# Refining a minibinder against a Flavobacteriales acyl-CoA thioesterase

The target, an acyl-CoA thioesterase from Flavobacteriales: MKIPPAKMQVRFRDCDMMGHVNNAVYLSYFEESRIHYFSYIFGNNRDWRKNGVVLRKNEIEYIKPVLLKDAPEIYVYTEHIGTKSFTMAYELLVNGELYTTGRSVLVCFDSTQNQTYALTAEMRSALEILKKK

The starting 72-residue minibinder: SPSAEEEARKAAMRKKVDEILERLVRFLYRIKMYLKERMGFSDAQIDAFEDLADEIYAAIQEPLEEEVEAIQ

The site on the target had two parts. One ran from Arg11 to His20, with Phe12 and Arg13 in a helix and the rest mostly in loops. The other was a loop carrying Leu67, Leu68 and Lys69. Two binder helices surrounded Phe12, offered acidic side chains to Arg13, and reached across to Leu68 and Lys69.

All structures and binding effects here were computed rather than measured, and they may be mistaken.

## 1. Y29W and Y57F

Together, Y29W and Y57F produced tighter predicted binding than the starting design. On the binder's first helix, Trp29 kept the tyrosine's contacts with target Phe12, Asp16 and Met17 and added a hydrogen bond to the Asp16 backbone. On the second, Phe57 still lay against target Leu68 and Lys69, without the hydroxyl that had bonded to the Lys69 backbone. Binder Leu21 also reached Lys69. Either replacement could have driven the gain, and both were carried forward.

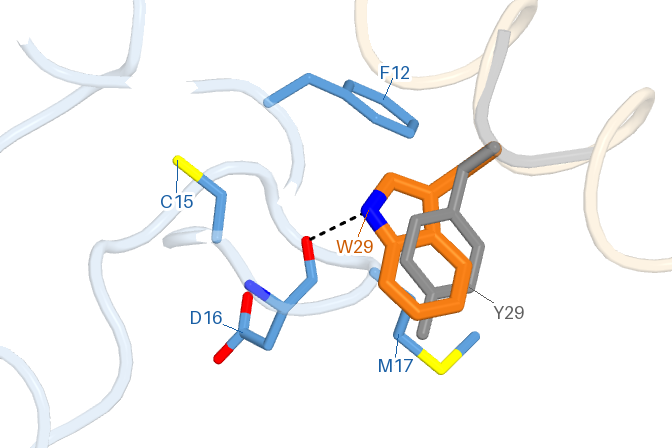
Y29W beside Phe12, Cys15, Asp16 and Met17, with the old side chain gray, the new one orange and target residues blue. In every panel, a dashed line is a polar contact in that particular model; some don't hold up in repeat predictions, and the text doesn't count them.

## 2. D18Y and D51S

The candidate with D18Y and D51S was predicted to bind less tightly than the best design so far. Tyr18 still touched target Lys69 but lacked the aspartate's salt bridge, while Ser51 gave up a salt bridge to target Arg13 and found no lasting partner. Losing these charge pairs probably explained the decline.

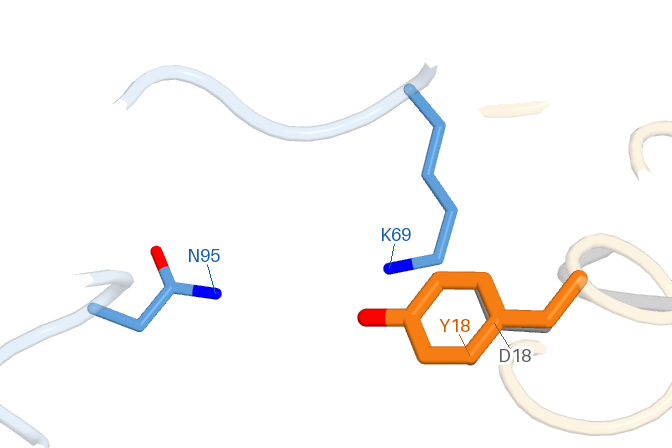
D18Y near target Lys69 and Asn95.

## 3. L21D and A53Y

L21D and A53Y gave far looser predicted binding, and the complex could not be modelled reliably. Leu21 had rested against target Lys69, and Ala53 against target Phe12. Aspartate may have removed useful nonpolar surface, or tyrosine may have crowded a space suited to a methyl group.

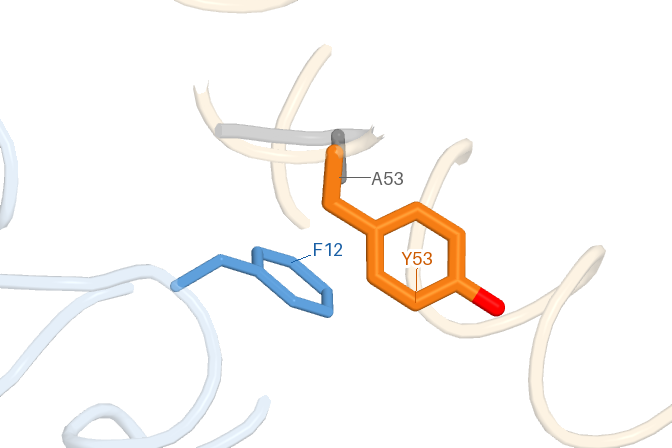
A53Y beside target Phe12.

## 4. W29Y and E50D

W29Y with E50D was predicted to be roughly neutral for binding. Tyr29 kept the same neighbours but lost the hydrogen bond to target Asp16. The shorter Asp50 touched target Arg13 without the glutamate's salt bridge and withdrew from target Phe12. Binder Phe49 now met that ring, perhaps compensating. Neither replacement was kept.

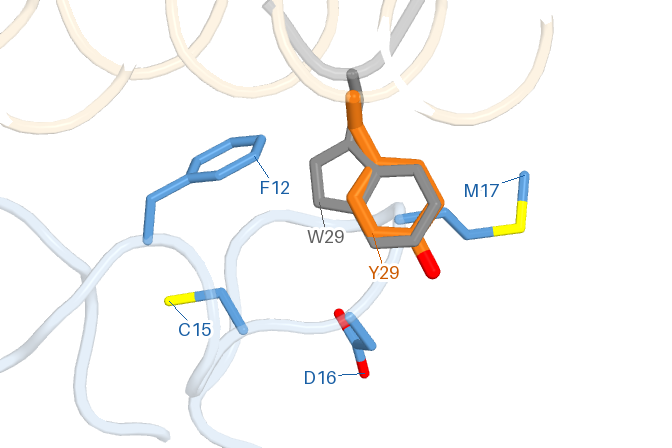
W29Y with target Phe12, Cys15, Asp16 and Met17.

## 5. W29V and E50Q

What W29V and E50Q produced was essentially unaltered predicted binding. Val29 reached target Phe12 and Met17 but not Asp16, and Gln50 stayed against Phe12 and Arg13 with no salt bridge. New contacts, from binder Glu22 to target Leu67 and binder Phe49 to Phe12, may have offset the losses. Candidate 1 remained the best design so far.

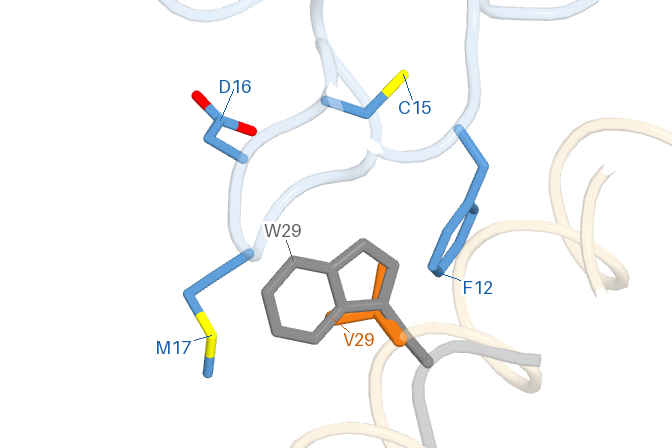
W29V with target Phe12, Cys15, Asp16 and Met17.

## 6. L21W and E50I

The L21W and E50I variant was expected to bind far less tightly than candidate 1. No dependable arrangement of the complex emerged, leaving the cause uncertain. Tryptophan may have been too bulky where leucine had met target Lys69, and isoleucine put a branched, nonpolar group where glutamate had paired with target Arg13.

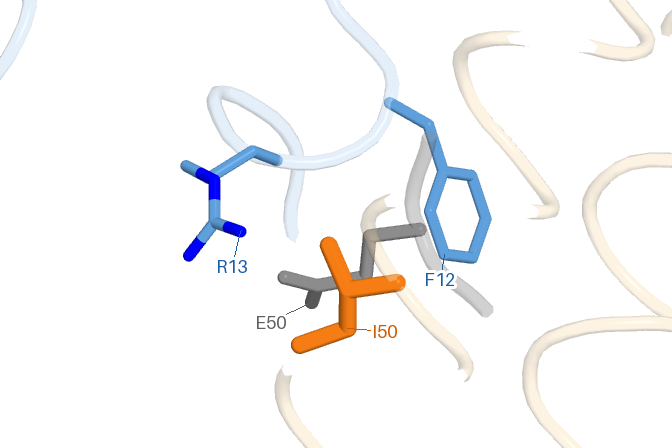
E50I beside target Phe12 and Arg13.

## 7. E22L and E50D

Compared with candidate 1, E22L and E50D gave tighter predicted binding. Glu22 had made no lasting target contact, whereas Leu22 settled against target Gly19, where the lack of a side chain lets a nonpolar group approach the backbone. Binder Val25 gained contacts with target Phe12 and Gly19, and binder Arg26 hydrogen-bonded to the backbone of target Met18. Asp50 stayed against Phe12 and Arg13 but lost the salt bridge.

Since E50D had also appeared in the neutral candidate 4, Leu22 seemed the likelier contributor, though it was never tested alone. Both were carried forward in the new best design so far.

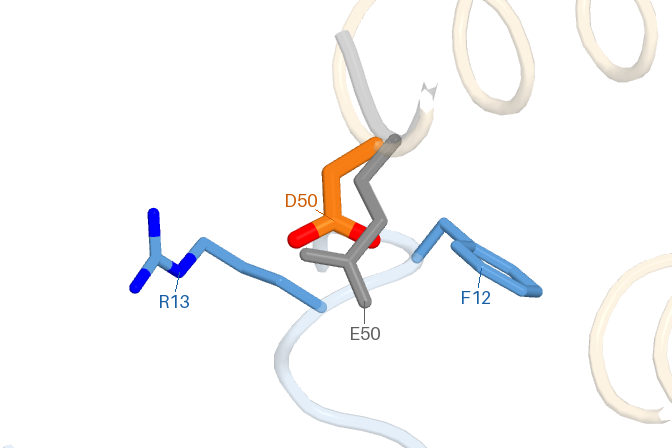
E50D beside target Phe12 and Arg13.

## 8. F49M and D50I

F49M with D50I was predicted to be detrimental relative to candidate 7. Met49 lost the phenylalanine's contact with target Phe12, while Ile50 still touched Phe12 and Arg13. The cost may have come from losing aromatic packing, or from removing a negative charge beside the arginine.

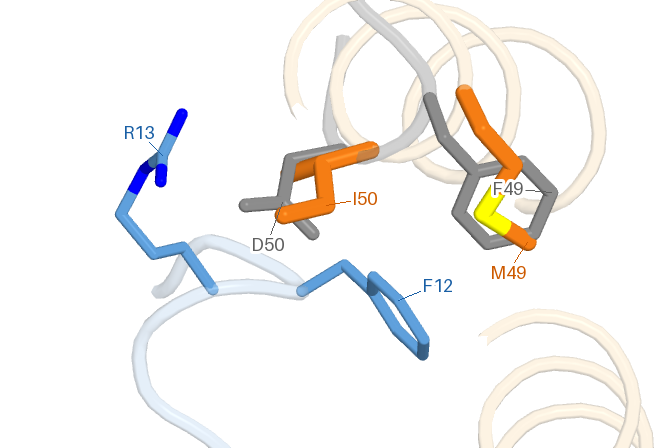
D50I and F49M with target Phe12 and Arg13.

## 9. L22Q and L28M

L22Q and L28M produced weaker predicted binding. Gln22 hydrogen-bonded to the backbone of target Gly19 and touched Leu67, and Met28 kept the leucine's contact with target Phe12. However, binder Leu21, Arg26 and Lys32 lost interactions with target Lys69, Met18 and Phe12, respectively, which apparently outweighed the new bond.

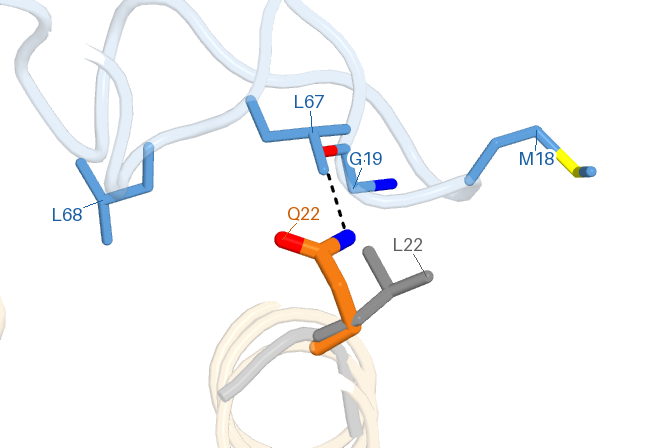
L22Q among target Met18, Gly19, Leu67 and Leu68.

## 10. A53K and Q61H

The candidate carrying A53K and Q61H was predicted to bind far less tightly, with no trustworthy placement on the target. Gln61 had only grazed target Lys69, so suspicion fell more on the long, charged lysine replacing Ala53 against target Phe12. Candidate 3 had also enlarged this position, likewise alongside another replacement.

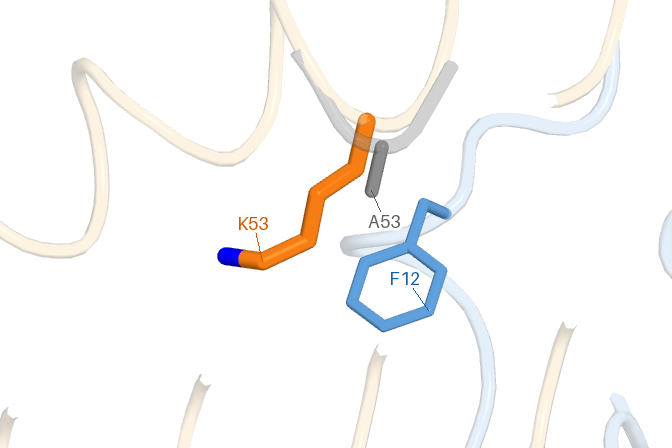
A53K beside target Phe12.

## 11. R26E and D50E

R26E and D50E loosened predicted binding compared with the best design so far. Glu50 regained the salt bridge to target Arg13, but Glu26 lost the arginine's hold on target Met18 and merely brushed Met17. Glutamate cannot donate a hydrogen bond to a backbone carbonyl as arginine can. Binder Leu22 and Val25 also left target Gly19, suggesting that the first helix's grip mattered more than the restored bridge.

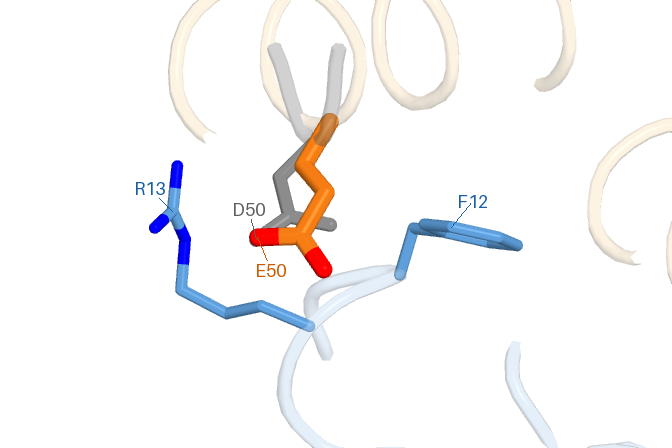
D50E beside target Phe12 and Arg13.

## 12. D18E and L28R

D18E with L28R was expected to be highly detrimental to binding, and no reliable complex was obtained. Glu18 preserved the charge that had paired with target Lys69, although with a longer reach. Arg28 seemed the likelier problem, bringing a charge where leucine had covered target Phe12.

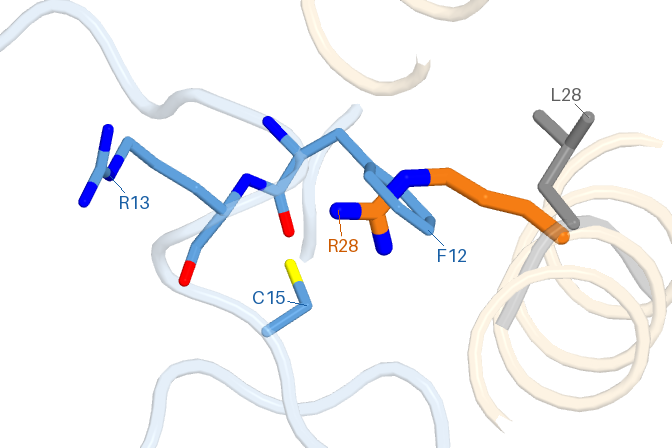
L28R near target Phe12, Arg13 and Cys15, with the variant laid onto the earlier design's pose.

## 13. R26D and F57Y

What R26D and F57Y produced was much weaker predicted binding. Tyr57 restored the hydrogen bond to the backbone of target Lys69, but binder Asp18 lost its salt bridge to that residue. Asp26 let go of target Met18 and scarcely reached Met17, while binder Leu22 left target Gly19. As in candidate 11, an acid at position 26 may have unsettled the first helix's contacts.

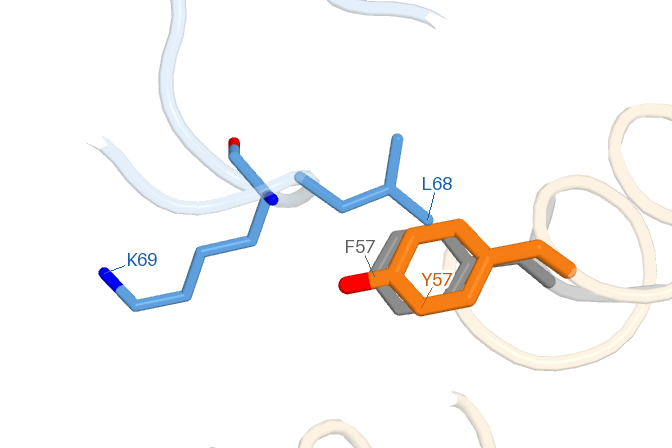
F57Y beside target Leu68 and Lys69.

## 14. L21N and L22Q

The L21N and L22Q variant was predicted to bind far less tightly than candidate 7. Asn21 only skimmed target Lys69, and Gln22 touched target Leu67 instead of Gly19. Binder Val25 also left Gly19, and binder Arg26 lost its bond to target Met18. Polar amides appeared to be poor substitutes for the leucines' packing.

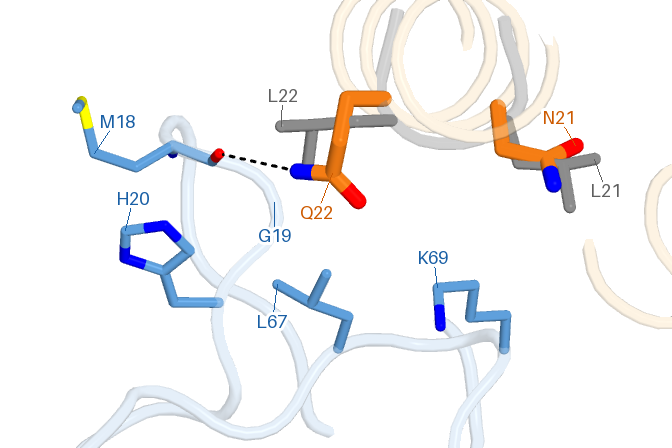
L22Q and L21N among target Met18, Gly19, His20, Leu67 and Lys69.

## 15. V25I and L28F

V25I and L28F gave far looser computed binding than the best design so far. Ile25 kept target Gly19 and Leu68 but lost Phe12, which Phe28 still touched. Binder Asp54 gained interactions with target Arg13, including a salt bridge, while binder Leu21, Leu22 and Arg26 all lost contacts. The extra bulk may have tilted the first helix away from the loops.

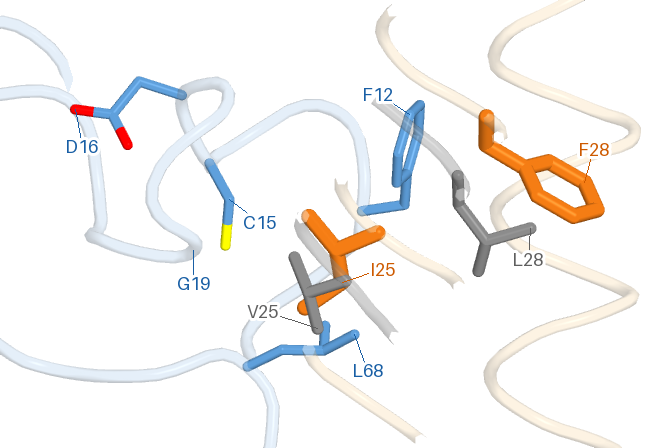
V25I and L28F with target Phe12, Cys15, Asp16, Gly19 and Leu68.

## 16. L22Y and D50N

L22Y with D50N was predicted to harm binding. Tyr22 gave up target Gly19 for a glancing contact with Met18, and Asn50 kept target Arg13 but not Phe12. Binder Val25 lost Phe12 and Gly19, and binder Arg26 lost its hydrogen bond, possibly because the tyrosine ring fitted less closely than leucine.

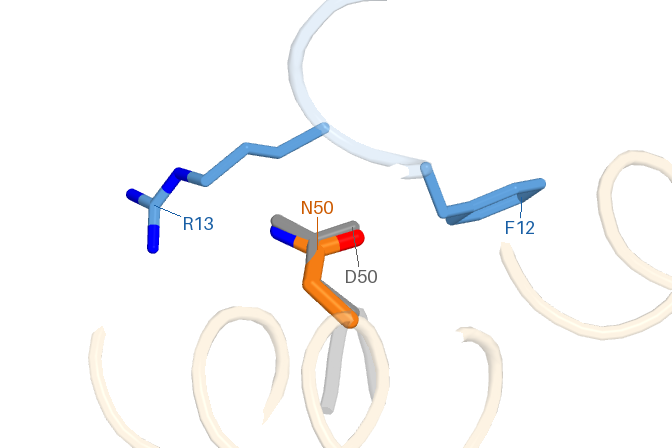
D50N beside target Phe12 and Arg13.

## 17. W29L and F57L

W29L and F57L produced much weaker predicted binding. Leu29 lost target Asp16, while Leu57 kept target Leu68 but traded Lys69 for Phe12. Binder Leu21 and Val25 also lost contacts, although binder Met33 reached target Met17. Because valine had been tolerated at position 29 in candidate 5, losing the ring at 57 was the more plausible cause.

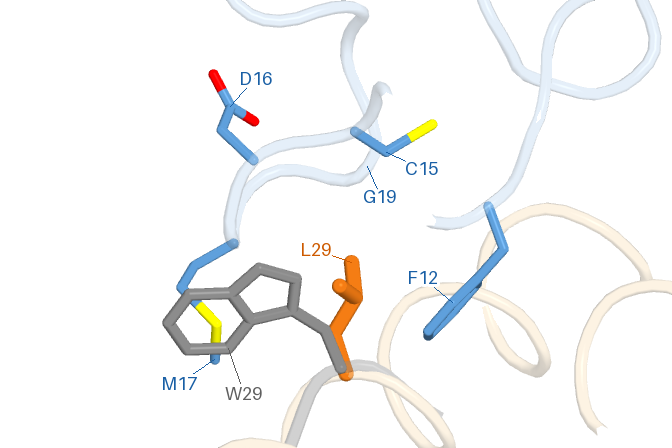
W29L with target Phe12, Cys15, Asp16, Met17 and Gly19.

## What this target wants from a binder

Candidate 7 was the best design overall. It carried E22L, Y29W, E50D and Y57F and was predicted to bind far more tightly than the start.

Its sequence: SPSAEEEARKAAMRKKVDEILLRLVRFLWRIKMYLKERMGFSDAQIDAFDDLADEIFAAIQEPLEEEVEAIQ

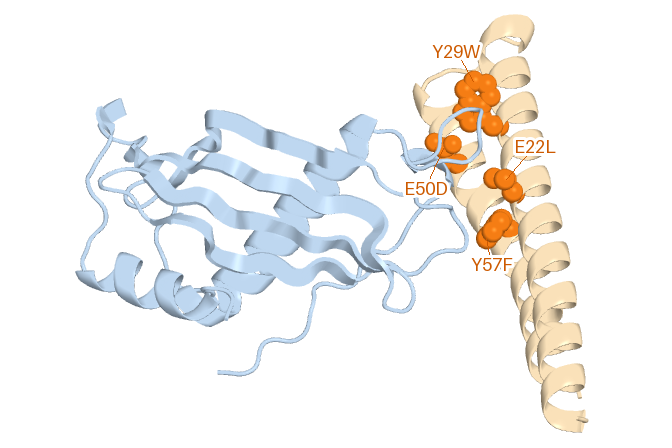
The final complex, with the target pale blue, the binder pale orange and side chains that differ from the start as orange spheres.

The predictions favoured a snug, largely nonpolar pocket around target Phe12, built from binder Val25, Leu28, Trp29, Phe49 and a small Ala53. Along the target's loops, they favoured Leu22 against Gly19, Arg26 donating a hydrogen bond to the Met18 backbone, and Leu21 and an aromatic Phe57 against Lys69. Binder acids such as Asp18 and Asp47 complemented target Lys69 and Arg13. Binder positions 29 and 50 allowed some variety, and a salt bridge from 50 appeared dispensable.

Because replacements came in pairs, these individual preferences remained inferences. With that caution, the predictions argued against bulk or charge at binder positions 28 and 53, acids at 26, and polar or large aromatic side chains at 21 and 22. They favoured keeping the first helix closely packed against the target over gaining a hydrogen bond or salt bridge at its expense.